# Replacing residues in a minibinder against a DUF1840 protein

The starting design is an 87-residue helical minibinder. Its target is a DUF1840 domain-containing protein from Photobacterium, possibly a single domain of it.

Target sequence: MLITFHSKGSSDITMFGDIAQQLIHMMGFCETVPGAIREEDIAQALTNLKDDITKAKQETKQDDMTADSSLESNPLDADLDDDEFEPEICLSVRAMPLITLLESALNEKSYVMWE

Starting design: SDEEVVLRILRKLAKKVKNLKPAAAKEYLEFYISLLLNAFNMEIVLEGVKEVFEEFRDELSEEIRKIFEEIIRDIEETVERRRAKNN

The binder's helix 2 lies across target F16 and reaches I89, V93 and R94, while helix 4 runs past target M1, L2, T4 and E115. All structures and outcomes here are computed, not measured. Each trial is compared with the parent, the best design so far, and every replacement is in the binder.

## Trial 1: R81K

R81, in helix 4, only grazes target L2. What does lysine do here?

Result: The prediction is essentially unchanged, and the parent stays. K81 has no lasting target contact, so there was probably little to lose.

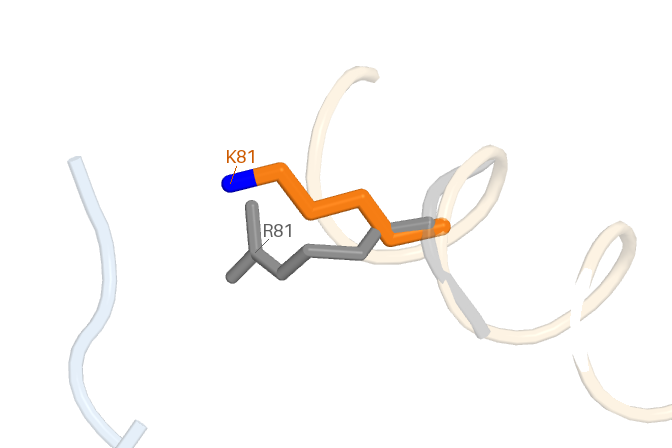
R81K, with the old binder overlaid on the new pose and no target residue near enough to draw; close-ups show old side chains in gray, new ones in orange and target residues in blue. Here and below, any dashes link polar atoms that lie close in one sampled model; the discussion ignores those that don't recur across predictions.

## Trial 2: D74R

D74, in helix 4, rests against target M1 and hydrogen-bonds to its backbone. How does the opposite charge fare?

Result: The calculation strongly disfavors it. R74 touches M1 and F16 but lacks the hydrogen bond, and binder L20 and L37 lose their packing. A short acid likely suits the target's amino terminus better than a long cation.

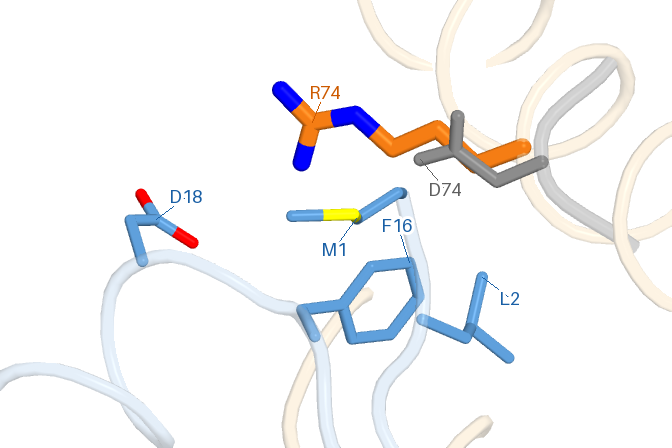
D74R with target M1, L2, F16 and D18.

## Trial 3: N38P

N38, in helix 2, meets target T14 and hydrogen-bonds to its backbone. What follows from proline?

Result: Affinity is expected to fall. P38 only brushes target D12 and T14, and binder L37 leaves F16. Proline cannot donate a hydrogen bond and may distort the helix.

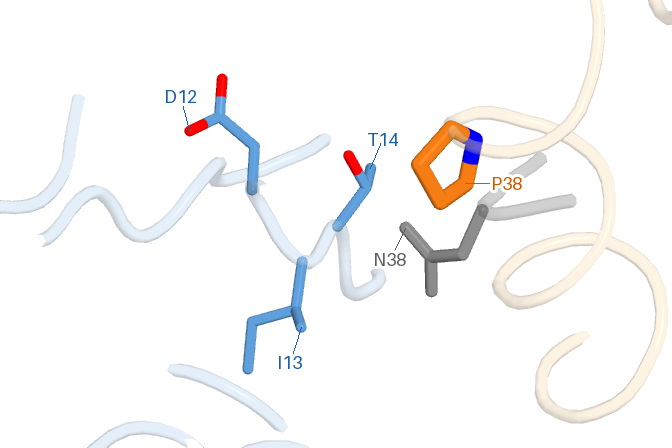
N38P with target D12, I13 and T14.

## Trial 4: I71V

I71, in helix 4, leans on target F16. Does one methylene fewer matter?

Result: The two come out about level in the prediction, so I71 stays. Valine still reaches F16, which apparently suffices.

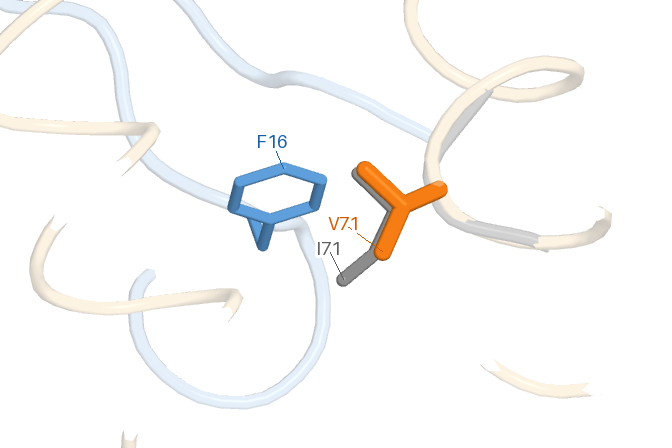
I71V with target F16.

## Trial 5: E27N

E27, in helix 2, makes glancing contact with target I89 and R94. What about a shorter, neutral amide?

Result: E27N is predicted to stabilize the complex and joins the parent. N27 hydrogen-bonds to the I89 backbone, and binder Y32 now meets I89. An amide can donate a hydrogen bond where a carboxylate cannot, which may help secure this acidic target loop.

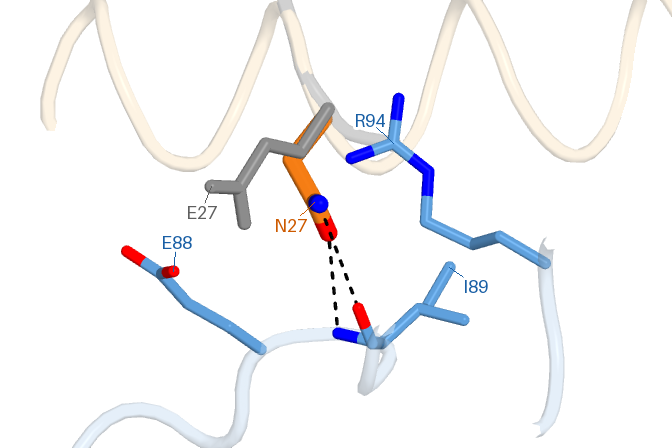
E27N with target E88, I89 and R94.

## Trial 6: F31R/Y32E

In helix 2, F31 nestles against target I89, V93 and R94, and Y32 touches I89. What if both become charged?

Result: The pair falls far behind in the prediction. R31 retains only R94, E32 has no stable contact, and binder Y28 and S34 lose I89 and F16 respectively. Charges probably suit this largely nonpolar patch poorly, though neither replacement is isolated.

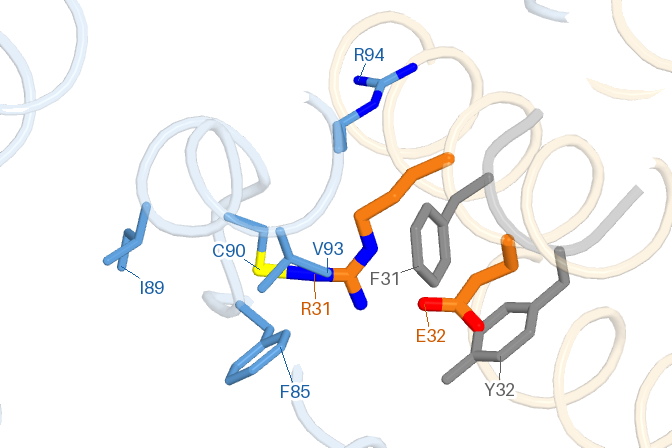
F31R/Y32E with target F85, I89, C90, V93 and R94.

## Trial 7: I71V/I75L

In helix 4, I71 contacts target F16 and I75 contacts L2. How do two conservative replacements combine?

Result: They are expected to reduce affinity sharply. Both keep their partners, but the binder shifts, pulling its S34 and L37 off F16. Since I71V alone was neutral in an earlier parent, suspicion falls on leucine's shape or on the combination.

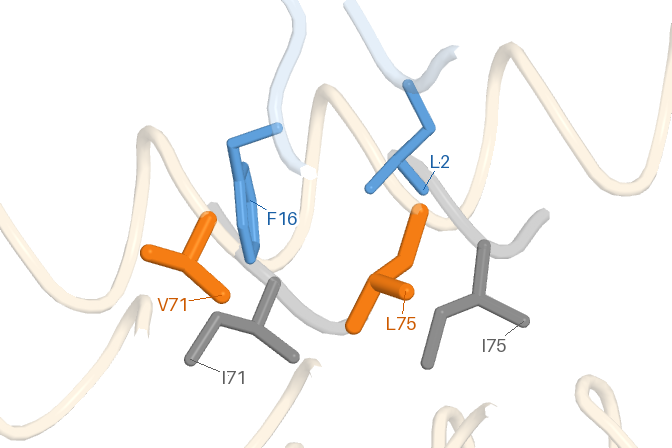
I71V/I75L with target L2 and F16.

## Trial 8: T78E

T78, in helix 4, sits against target L2. What happens with a longer, acidic side chain?

Result: The calculation favors T78E, and it is carried forward. E78 still meets L2, binder R81 gains a salt bridge to target E115, and N27 settles against I89. Glutamate's methylenes may preserve the packing while its charge orients R81, one turn away.

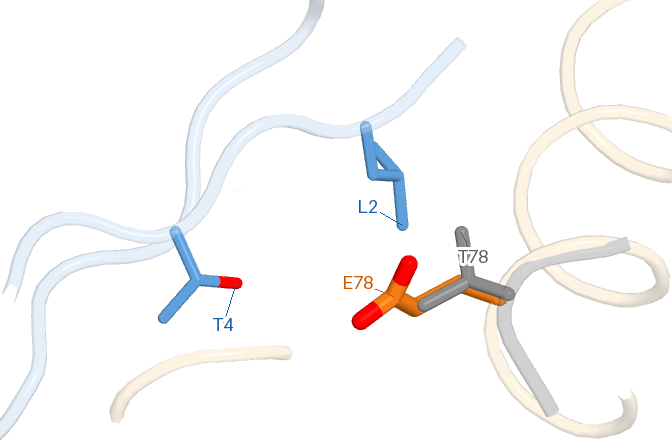
T78E with target L2 and T4.

## Trial 9: F31I

F31 covers target I89, V93 and R94. Can a branched hydrophobe do the same?

Result: F31I is predicted to destabilize the complex greatly. The binder moves, leaving I31 against target C90 and R94. Binder N27 loses I89, and E30 loses a salt bridge it has in the parent, to R94. Hydrophobicity alone seems insufficient without the broad ring.

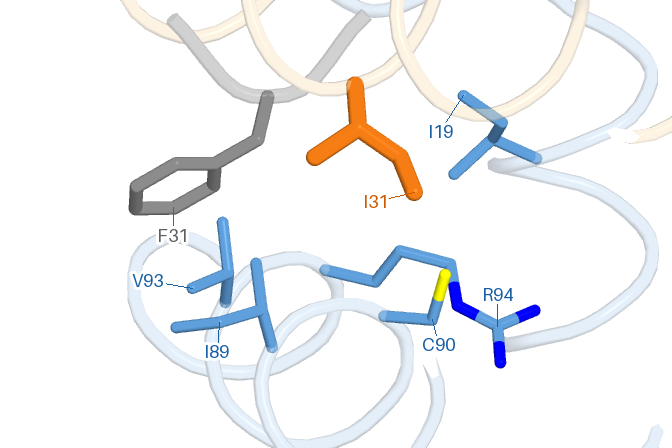
F31I with target I19, I89, C90, V93 and R94.

## Trial 10: L37T

L37, in helix 2, spans target L2 and F16. How does threonine compare?

Result: It comes out behind in the prediction, despite new contacts elsewhere. T37 merely skims target T14, and is probably too short and polar to bridge the two hydrophobes.

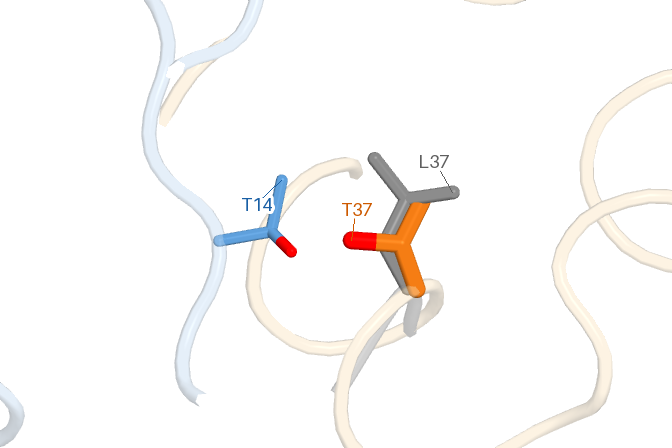
L37T with target T14, the old binder overlaid on the new pose.

## Trial 11: F31Y

F31 lies against target I89, V93 and R94. What does adding a hydroxyl change?

Result: Expected affinity hardly moves, and F31 stays. Y31 keeps the same partners, supporting the idea that the ring is what matters.

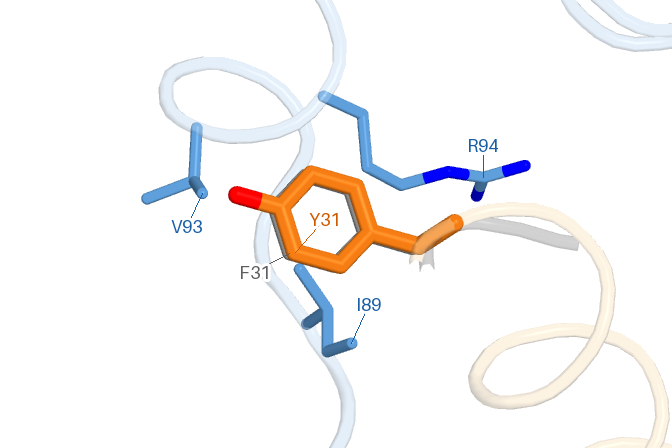
F31Y with target I89, V93 and R94.

## Trial 12: L20F/R81W

Loop residue L20 touches target E86, and R81 forms a salt bridge with E115. What do aromatics do at both positions?

Result: The calculation disfavors the pair. F20 reaches E86 and P87, while W81 touches E115 without the charge pairing. Binder N27 and Y28 also lose I89. Either loss could matter, and the replacements' effects cannot be separated.

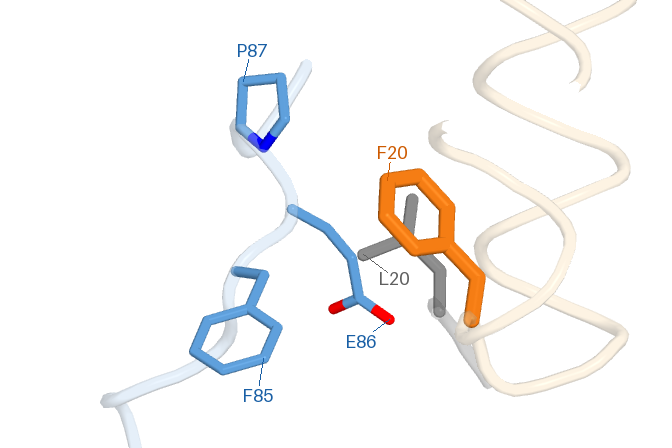
L20F with target F85, E86 and P87.

## Trial 13: E30N

E30, in helix 2, touches target F16 and pairs with R94, but lies near the like-charged D18. What is the effect of removing its charge?

Result: A large drop in affinity is expected. N30 keeps F16, but the salt bridge goes, as does binder N27's hold on I89. Attraction to R94 likely outweighs repulsion from D18.

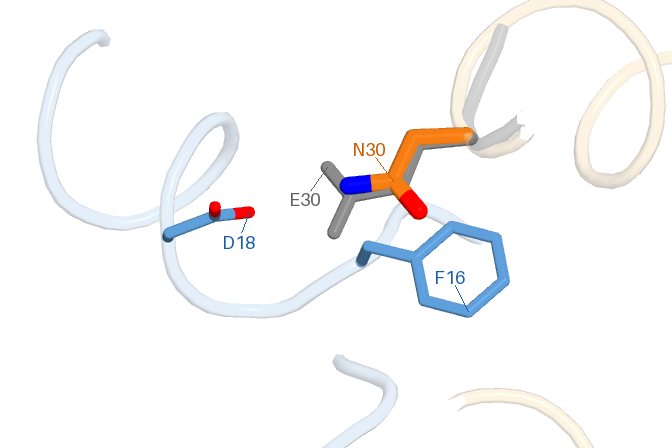
E30N with target F16 and D18, the old binder overlaid on the new pose.

## Trial 14: K21L

Loop residue K21 has no persistent target contact. How does leucine fare?

Result: K21L comes out far behind, with no reliably predicted placement of the binder. Direct contacts do not explain this. Positive charge may help near the target's acidic D81–E86 stretch, or leucine may upset the binder's loop.

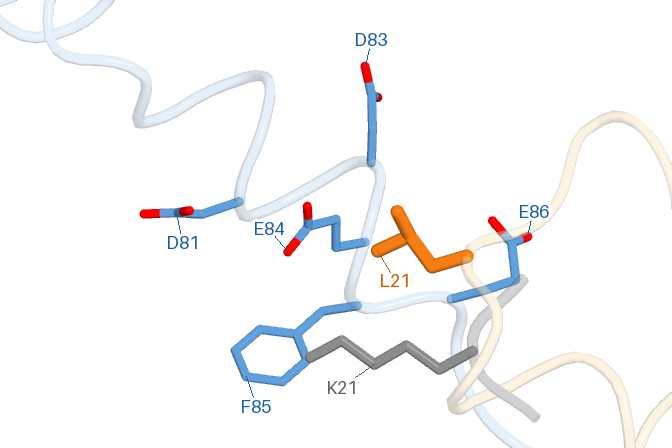
K21L overlaid on the parent's pose, with target D81, D83, E84, F85 and E86.

## Trial 15: K16E

K16, in helix 1, lightly touches target E86. What does reversing its charge do?

Result: The reversal is predicted to destabilize the complex. E16 makes no lasting contact, plausibly because the acidic target loop repels it.

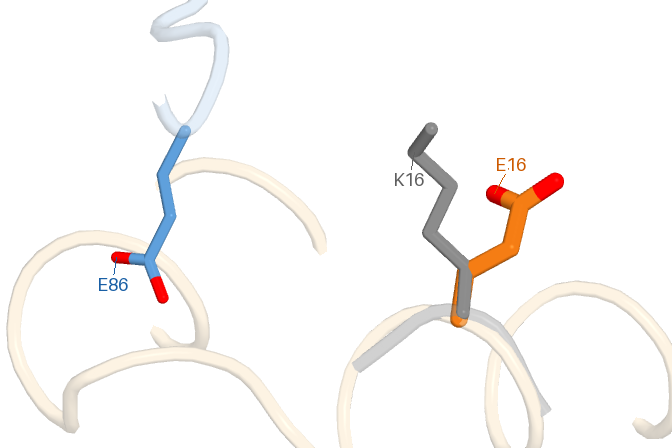
K16E with target E86.

## Trial 16: I75P

In this parent, I75 only grazes target L2. What happens with proline?

Result: It is heavily disfavored by the calculation, which finds no dependable binding arrangement. Proline probably disrupts helix 4, and the I71V/I75L outcome hints that side-chain shape matters here too.

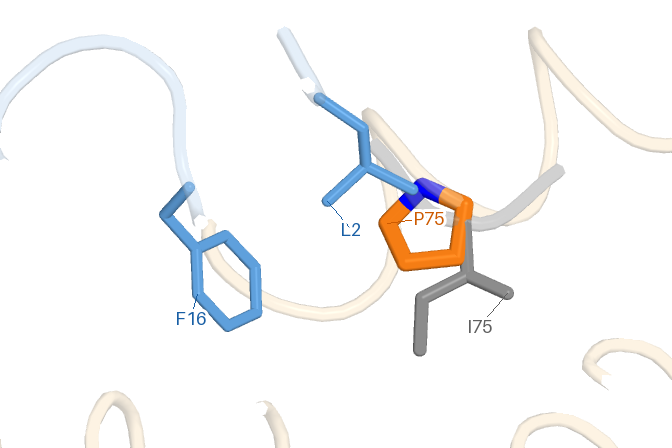
I75P with target L2 and F16.

## Trial 17: K21R/A24L

Loop residue K21 lacks a regular target partner, and A24, in helix 2, just reaches target E86. What do two larger side chains do?

Result: The pair is expected to enhance affinity and is kept. R21 brushes target E84, L24 lies against E86 and E88, and binder R82 gains a hydrogen bond to T14. Added packing with the positive charge preserved may explain it, but neither replacement is isolated.

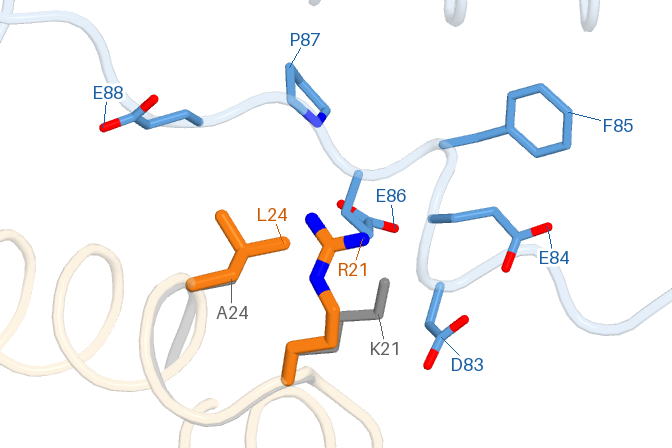
K21R/A24L with target D83, E84, F85, E86, P87 and E88.

## The final design

The best design carries K21R/A24L/E27N/T78E. It comes out far ahead of the start in the prediction, with a confidently modelled interface.

Final sequence: SDEEVVLRILRKLAKKVKNLRPALAKNYLEFYISLLLNAFNMEIVLEGVKEVFEEFRDELSEEIRKIFEEIIRDIEEEVERRRAKNN

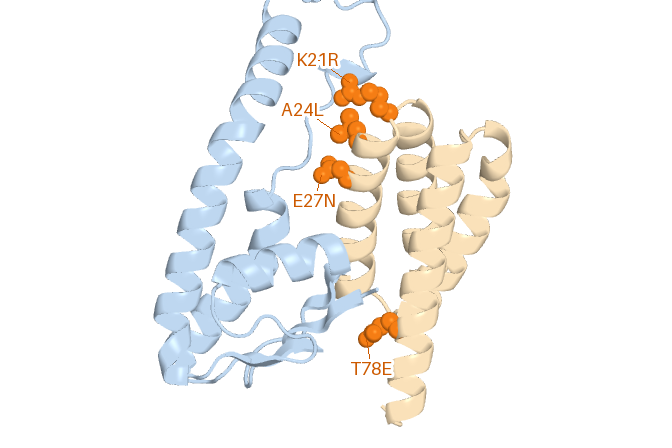
The final complex, with the target pale blue, the binder pale orange and side chains that differ from the start as orange spheres.

## What this target wants

The predictions favor nonpolar cover for two target patches. Target I89, V93 and R94 call for an aromatic ring at binder position 31, either phenylalanine or tyrosine. Target L2 and F16 suit leucine at binder 37, supported by isoleucine or valine at 71, with isoleucine best left at 75.

Around these patches, the predictions favor binder N27, N38 and D74 hydrogen-bonding to the backbone of target I89, T14 and M1 respectively. They also favor binder E30 paired with target R94, and E78 beside the bridge from binder R81 to target E115. The target's acidic loop appears to suit positive charges at binder 16 and 21, with L24 favored in combination with R21.

The calculation argues against proline at binder 38 or 75, charge reversal at 16 or 74, asparagine at 30, isoleucine at 31, threonine at 37 and leucine at 21. It also disfavors the pairs F31R/Y32E, I71V/I75L and L20F/R81W.